Tuning a nanobody against the molybdopterin synthase sulfur carrier subunit

A site that mixes greasy side chains with exposed backbone and acidic groups poses a double problem: a binder must cover the nonpolar surface while giving partners to the polar groups it cuts off from water. The molybdopterin synthase sulfur carrier subunit from Hypocreales presents such a site, spread over helix, strand and loop.

Target sequence: MRGDQRKSSKFPSSTSNNFLSTTQSSPNFLEFSRHLASTMSSVPKPPTGHFNVLYFASASSFTGKDYEALPATMPLNKLFAELESKYPGMKAKILDSCLVTVNLDYVDSPSEEGASDTVIQEADEVAIIPPVSSG

Starting nanobody: EVQLVESGGGVVQPGGSLRLSCAASGFTFSNSDSYWYRQAAGIERELIARIFFFGRTDYVDSVKGRFTISRDNSENTMYLQMNSLRAEDTGLYYCAKNLTRSLSVDNLIWGQGTLVTVSS

Backbone model:
Amino acid sequence: MRGDQRKSSKFPSSTSNNFLSTTQSSPNFLEFSRHLASTMSSVPKPPTGHFNVLYFASASSFTGKDYEALPATMPLNKLFAELESKYPGMKAKILDSCLVTVNLDYVDSPSEEGASDTVIQEADEVAIIPPVSSG
Amino acid sequence: EVQLVESGGGVVQPGGSLRLSCAASGFTFSNSDSYWYRQAAGIERELIARIFFFGRTDYVDSVKGRFTISRDNSENTMYLQMNSLRAEDTGLYYCAKNLTRSLSVDNLIWGQGTLVTVSS
């Protein structure tokens, strides 16, 4: 899936989001936040027994997807481990520094001290939001 | 009661500086995300700067490097330092604050706005 997933994937993330055309061309977080709210309202409900993980900015570029459905119920730390397994290098490049939301509410990242107990439920939307730029 | 009060707007020449303030009562700035918006005549209100509850900041490209959002939690006040002002920065500036710890901007509390005029 990784190689040529550039918007050509059969997985609906590229097309079902009505093409998030500003994925790589949206350079600031504030415009991204506006697009985030719009995008989350347009993402289809996940299949029964699943939740959606949404990828923004460099996370979308790294995975080649705007979103994907995964089986619920899942602890957030297990999600991070599975994402690193599926997308090698994602932890160092994205997950160690990203914001995480569940249904737009901020949750603690598993990468932070204090261990998160967040458990993702069926039909949840989990957003992976890396920093827009260093500095 | 929950209230935001802006101050610091005024008239300034291009290239000048202004510092806007937003005093909060009834809650603290650090418990959720806070924002500066601006509205020029004939244009929808636009989000220009955000300070997250955990202290990180972000800006639209048109103000990055010229504007700085900050907060002083001991004074429960948020600021917008505006440098190198341009005519297109003219508008009504609003502070806003999220009602909850959420990324959504659908449920913001707003101040009344303070006018900034950049005229040569």

Residues are numbered sequentially along each chain, not by an antibody scheme. All structures and binding changes here are computed predictions, not measurements. Each round makes one mutation in the parent, the best nanobody so far, and compares the variant with it.

1. D33A, in CDR1, scores below the parent. The binder's Asp33 hydrogen-bonds to the target's Tyr106 and rests against it, whereas the alanine variant has no reliable modelled placement. A methyl group cannot accept a hydrogen bond, which probably explains the loss. Aspartate stays.

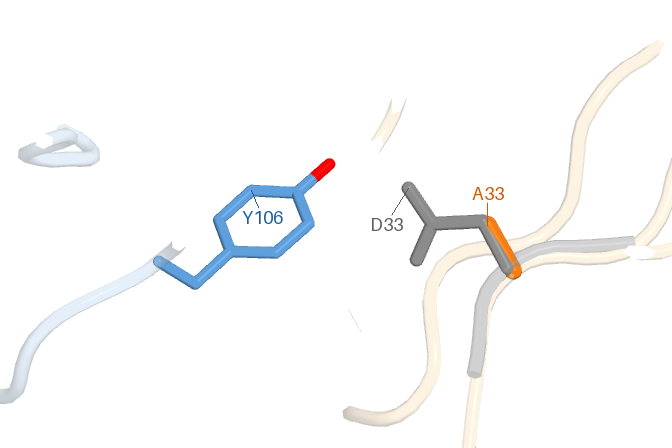
D33A beside target Tyr106, with the old side chain gray, the new one orange and target residues blue. Only one of the repeated predictions is pictured each time, with dashes for its possible hydrogen bonds; only those that persist from model to model count as bonds in the text.

2. S102W, in CDR3, gives a predicted loss and is dropped. The binder's Ser102 hydrogen-bonds to the backbone of target Leu104. With tryptophan the binding arrangement becomes uncertain, perhaps because an indole cannot fit where a small hydroxyl approaches the main chain.

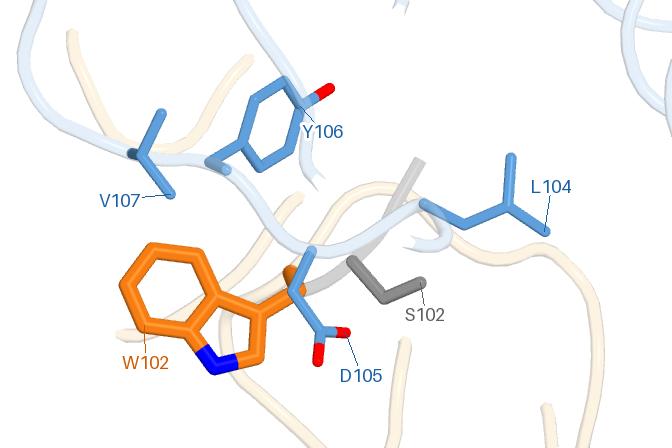
S102W overlaid on the parent's pose, with target Leu104 to Val107.

3. R56Y, in CDR2, leaves computed binding about level. The binder's Arg56 touches target Pro131, and tyrosine extends this contact to Val132 and Ser133. The nanobody shifts, adding contacts with target Leu30 and Phe32 while its own Phe52 and Asp58 let go of target Phe29. These changes appear to cancel, and arginine is retained.

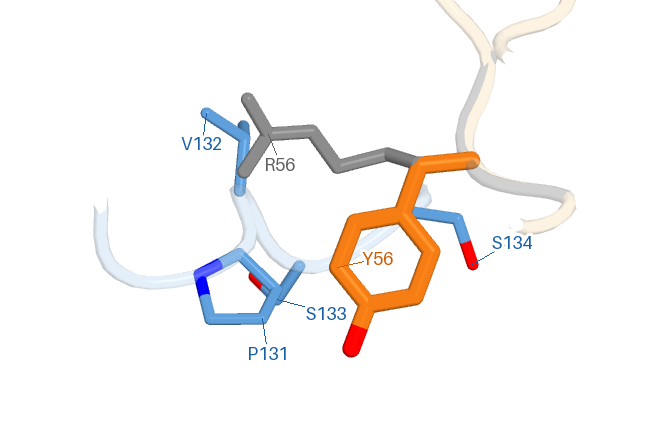
R56Y alongside the target segment from Pro131 to Ser134.

4. With S102F in CDR3, predicted affinity is lower. Phenylalanine lacks the hydroxyl that serine offers to the backbone of target Leu104, and no dependable complex emerges. As with tryptophan, added bulk and a missing hydrogen bond are both plausible causes. The parent stands.

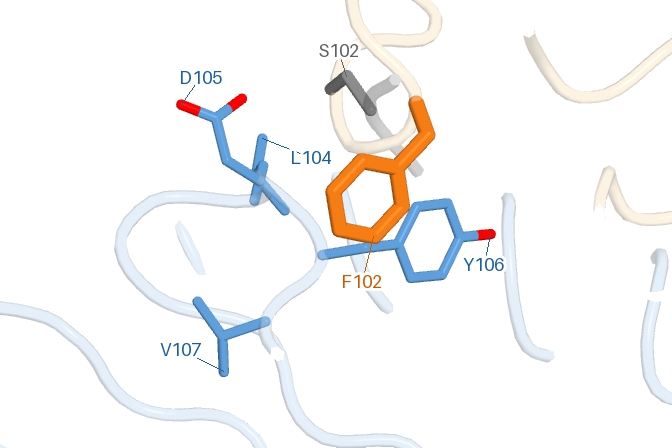
S102F overlaid on the parent's pose, near target Leu104, Asp105 and Tyr106.

5. With S102T, the modelled interface improves. Threonine keeps the hydrogen bond to the backbone of target Leu104, and also bonds to and lies against target Asp105. The binder shifts, and its Asp58 loses a bond to the backbone of target Phe29. Keeping the hydroxyl while adding only a methyl seems to suit this loop, and Thr102 is carried forward.

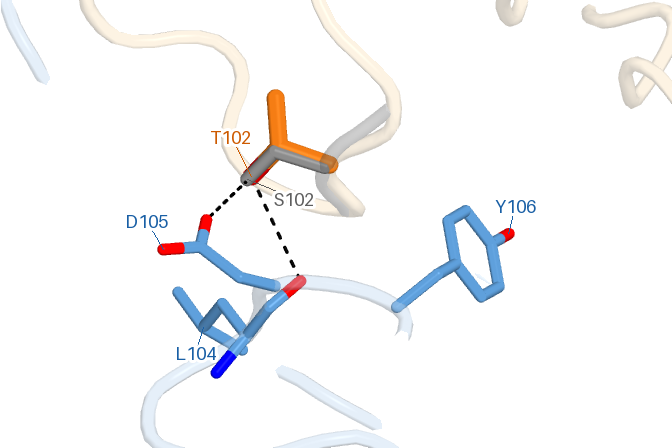
S102T with target Leu104, Asp105 and Tyr106.

6. L103F, in CDR3, scores far below the parent. The binder's Leu103 nestles among target Leu36, Thr101, Leu104 and Tyr106, and its backbone pairs with that of Leu104. The phenylalanine variant cannot be placed with confidence. A rigid ring may overfill this recess and disturb the backbone pairing, so leucine stays.

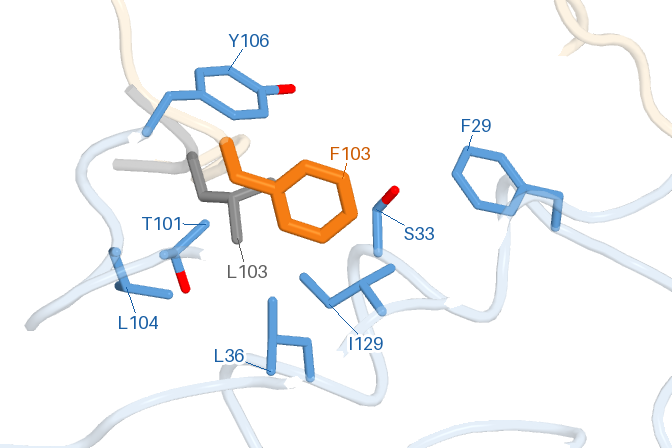
L103F among target residues including Leu36, Thr101, Leu104 and Tyr106.

7. S104R, in CDR3, brings a predicted gain. The binder's Ser104 only grazes target Leu104, while arginine lies against that residue and reaches target Asn18. Its long chain plausibly covers surface that serine cannot, although the nanobody also adopts a different orientation, so the benefit may not be purely local. This variant becomes the parent.

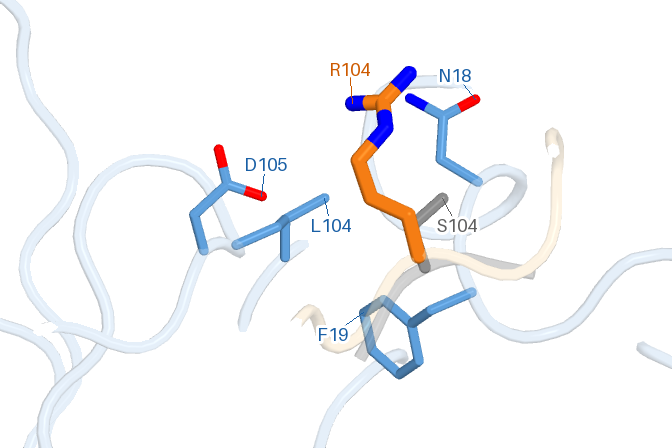
S104R with target Asn18, Phe19, Leu104 and Asp105.

8. T102Y, in CDR3, sends computed binding sharply down. Threonine bonds to target Asp105 and the Leu104 backbone, but tyrosine leaves the complex poorly defined. It too has a hydroxyl, though presumably held too far out to serve. All three aromatic residues tried here fare poorly, suggesting a size limit, and Thr102 remains.

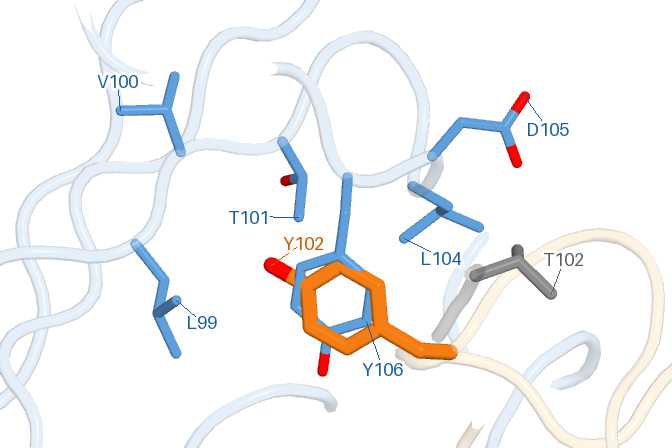
T102Y overlaid on the parent's pose, near target Thr101, Leu104, Asp105 and Tyr106.

9. After F53L, in CDR2, predicted affinity is higher. The binder's Phe53 contacts target Leu99 and Tyr106, and leucine keeps only Tyr106. As the nanobody shifts, its Arg104 trades contact with target Asn18 for a hydrogen bond to the backbone of target Asn103, and its Val60 leaves target Leu30. Local packing does not explain the gain, which may come from this reseating. Leu53 is adopted.

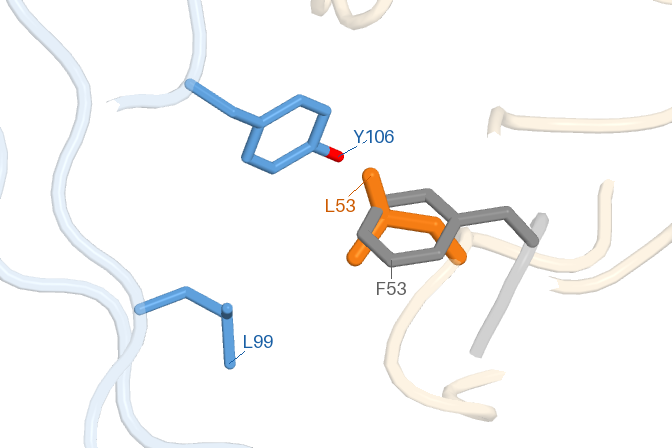
F53L beside target Leu99 and Tyr106.

10. With R50L, in CDR2, the modelled interface deteriorates. The binder's Arg50 hydrogen-bonds to Ser33 on the target helix, which the shorter, nonpolar leucine scarcely reaches. A shift brings binder Leu103 against target Phe19, apparently too little to repay the lost bond. Arginine is kept.

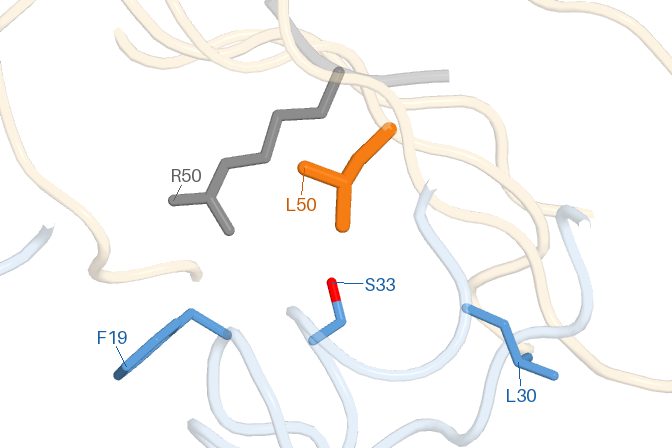
R50L with target Phe19, Leu30 and Ser33.

11. F52I, in CDR2, produces a large predicted loss and is discarded. The binder's Phe52 rests on Phe32 and Leu36 of the target helix, whereas isoleucine meets Leu99 on a target strand. In the shifted complex, binder Asp58 loses its bonds to target Ser33, and binder Arg104 its bond to target Asn103, though binder Val60 picks up target Asn28. Hydrophobicity alone seems insufficient here; the ring's shape may hold neighbouring contacts in register.

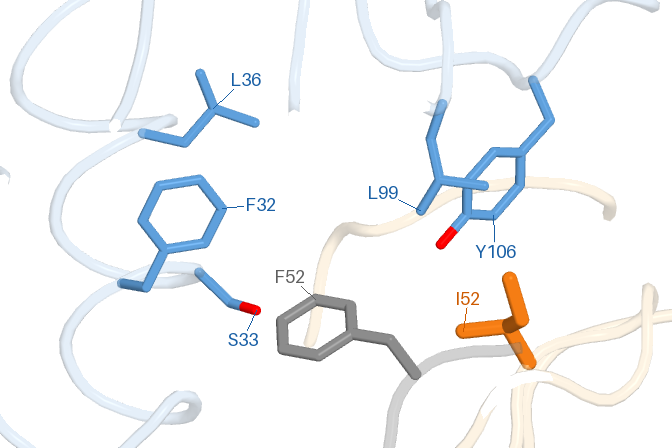
F52I among target Phe32, Ser33, Leu36, Leu99 and Tyr106.

12. Y59F, in CDR2, scores above the parent and is carried forward. The binder's Tyr59 merely brushes target Leu30 and Glu31, and phenylalanine touches these and Phe29 just as lightly. Such marginal contacts explain little. Removing the hydroxyl may act indirectly, since the adjacent binder Val60 now settles against target Asn28 and Leu30.

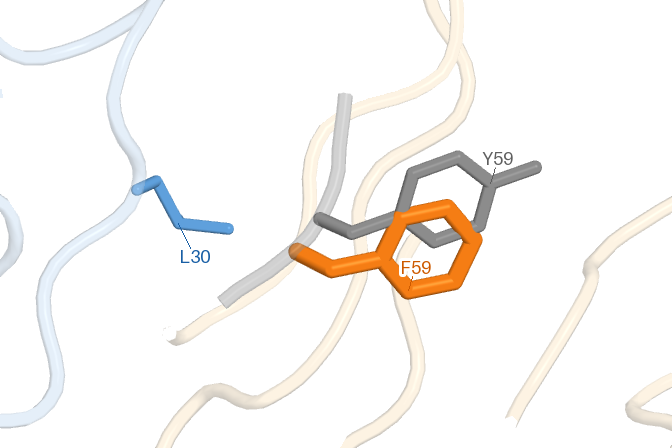
Y59F near target Leu30.

13. With F54W, in CDR2, computed binding goes up. The binder's Phe54 contacts target Leu99 and Tyr106; tryptophan keeps both and adds Phe32, Ile129 and Pro131. The larger ring probably fills this nonpolar patch more completely. The nanobody also shifts, bringing its Leu47 and Val105 onto target Pro27 and its Arg50 onto target Leu30, while its Val60 releases target Asn28 and Leu30. Trp54 joins the parent.

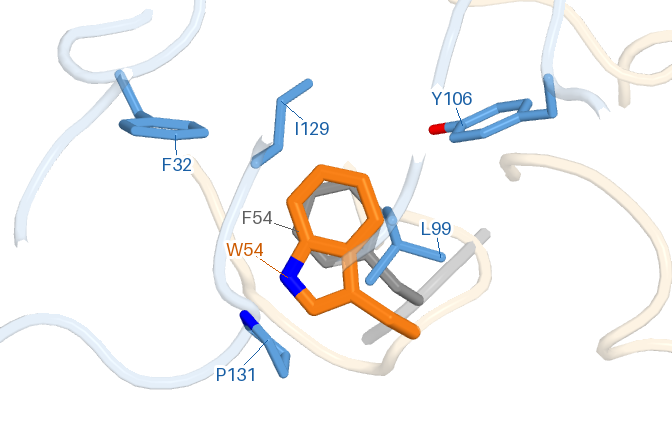
F54W with target Phe32, Leu99, Tyr106, Ile129 and Pro131.

14. F52E, in CDR2, makes predicted affinity much lower. The parent's ring covers target Phe32 and Leu36, and with glutamate no convincing arrangement is found. Placing a carboxylate against these side chains would probably strip it of water without supplying a partner. The mutation is set aside.

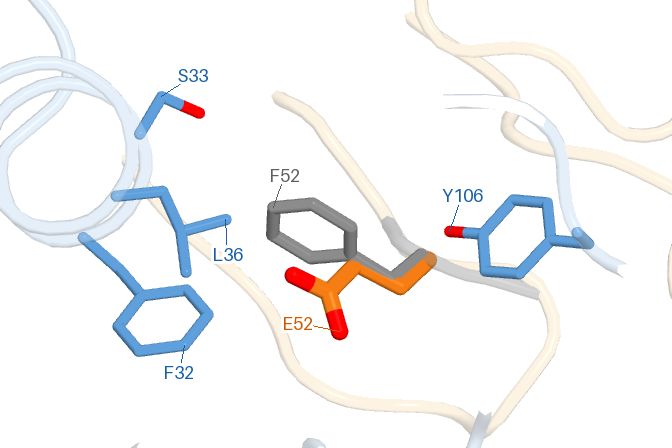
F52E overlaid on the parent's pose, with target Phe32, Ser33, Leu36 and Tyr106.

15. D58S, in CDR2, scores far below the parent. By now the binder's Asp58 lies against target Leu30 and Phe32 and hydrogen-bonds to the backbone of Glu31, Phe32 and Ser33, as well as the Ser33 side chain. A carboxylate suits the exposed amide groups near the start of a helix, a role that the shorter, neutral serine likely cannot fill. Serine only skims target Phe29 and Leu30, and the shifted binder loses packing at its Leu47, Arg50 and Val60. Aspartate remains.

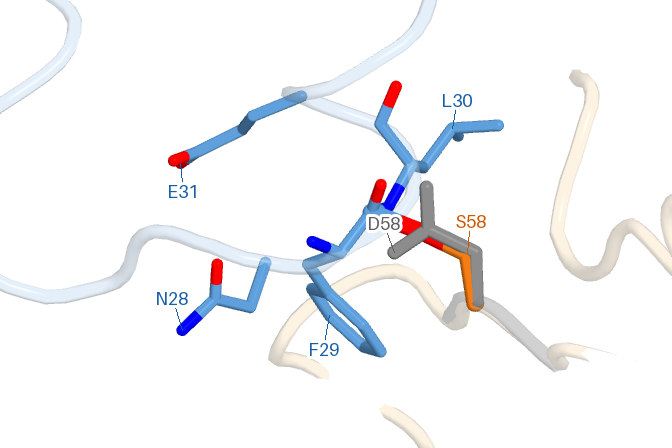
D58S beside the target segment from Asn28 to Glu31.

16. D106Q, in CDR3, leaves predicted affinity essentially unchanged. The binder's Asp106 has no lasting contact with the target, and glutamine only just reaches target Gln24. A backbone hydrogen bond appears between binder Phe59 and target Glu31, without evident benefit. The position seems peripheral, and the parent is kept.

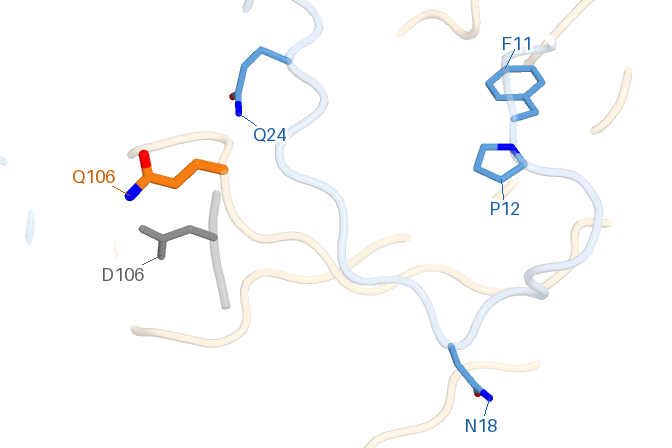
D106Q with target Phe11, Pro12, Asn18 and Gln24.

17. With F52S, in CDR2, the modelled interface deteriorates severely. The variant has no well-defined position on the target, presumably because a small polar side chain cannot replace the ring against target Phe32 and Leu36. Phe52 stays, having far outscored aliphatic, charged and polar replacements.

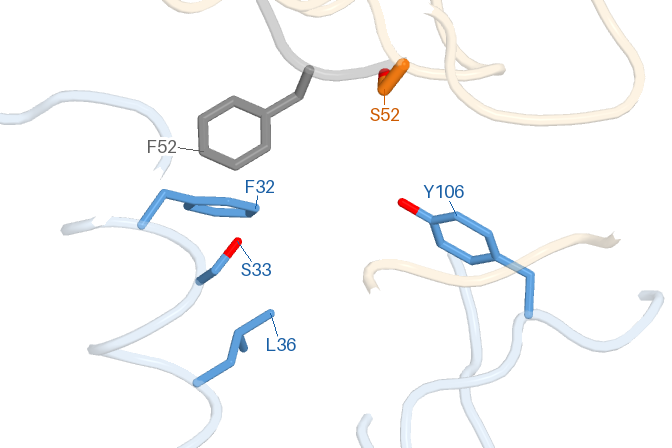
F52S overlaid on the parent's pose, near target Phe32, Ser33, Leu36 and Tyr106.

18. V105W, in CDR3, results in a predicted loss. The binder's Val105 sits against target Pro27. Tryptophan keeps this contact and adds target Ser26, but binder Val60 loses its hold on target Phe29. That exchange does not clearly account for the result, though the extra bulk may be awkward here. Valine is retained.

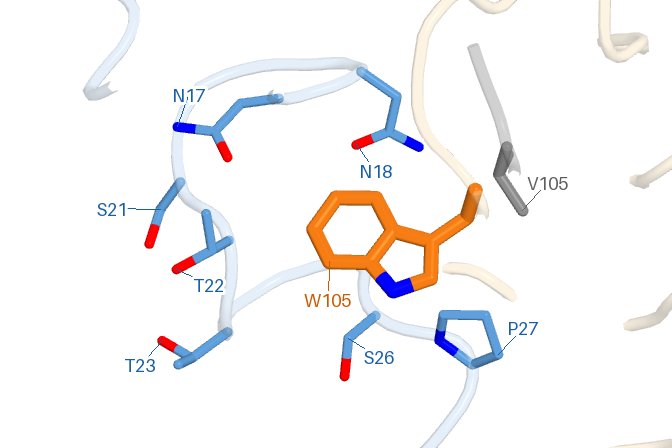
V105W near target residues including Thr23, Ser26 and Pro27.

The best design overall is the parent established in round 13, which carries F53L, F54W, Y59F, S102T and S104R. It scores far above the starting nanobody, and its interface is predicted with confidence.

Final nanobody: EVQLVESGGGVVQPGGSLRLSCAASGFTFSNSDSYWYRQAAGIERELIARIFLWGRTDFVDSVKGRFTISRDNSENTMYLQMNSLRAEDTGLYYCAKNLTRTLRVDNLIWGQGTLVTVSS

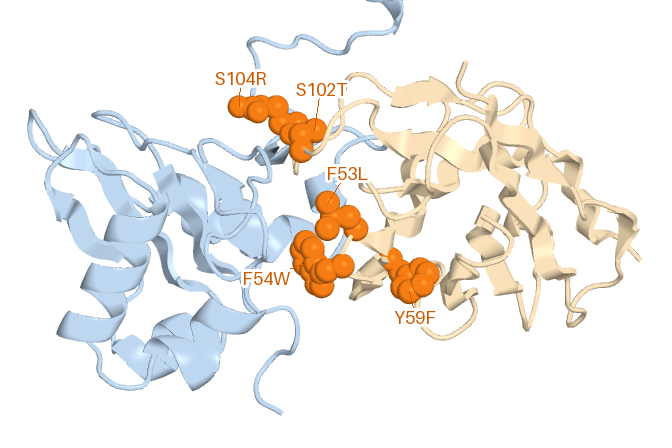
The whole final complex, with the target pale blue, the binder pale orange and side chains that differ from the start as orange spheres.

Along the target loop from Asn103 to Asp108, the predictions favor a CDR3 that pairs with the backbone and complements the acidic side chains. Binder position 102 prefers a small hydroxyl residue, threonine over serine, and position 103 prefers leucine to phenylalanine. In the final model, the flanking binder residues Arg101 and Arg104 form salt bridges with target Asp108 and Asp105, respectively, while binder Asp33 hydrogen-bonds to target Tyr106.

Against the target helix and the neighbouring nonpolar patch, the predictions favor a CDR2 with phenylalanine at 52, leucine at 53 and a broad tryptophan ring at 54. Binder Arg50 and especially Asp58 supply the hydrogen bonds, with Phe59 preferred at the margin. The changes to avoid are aromatic bulk at binder positions 102, 103 and 105, loss of the ring at 52, and shortening of the polar side chains at 33, 50 and 58.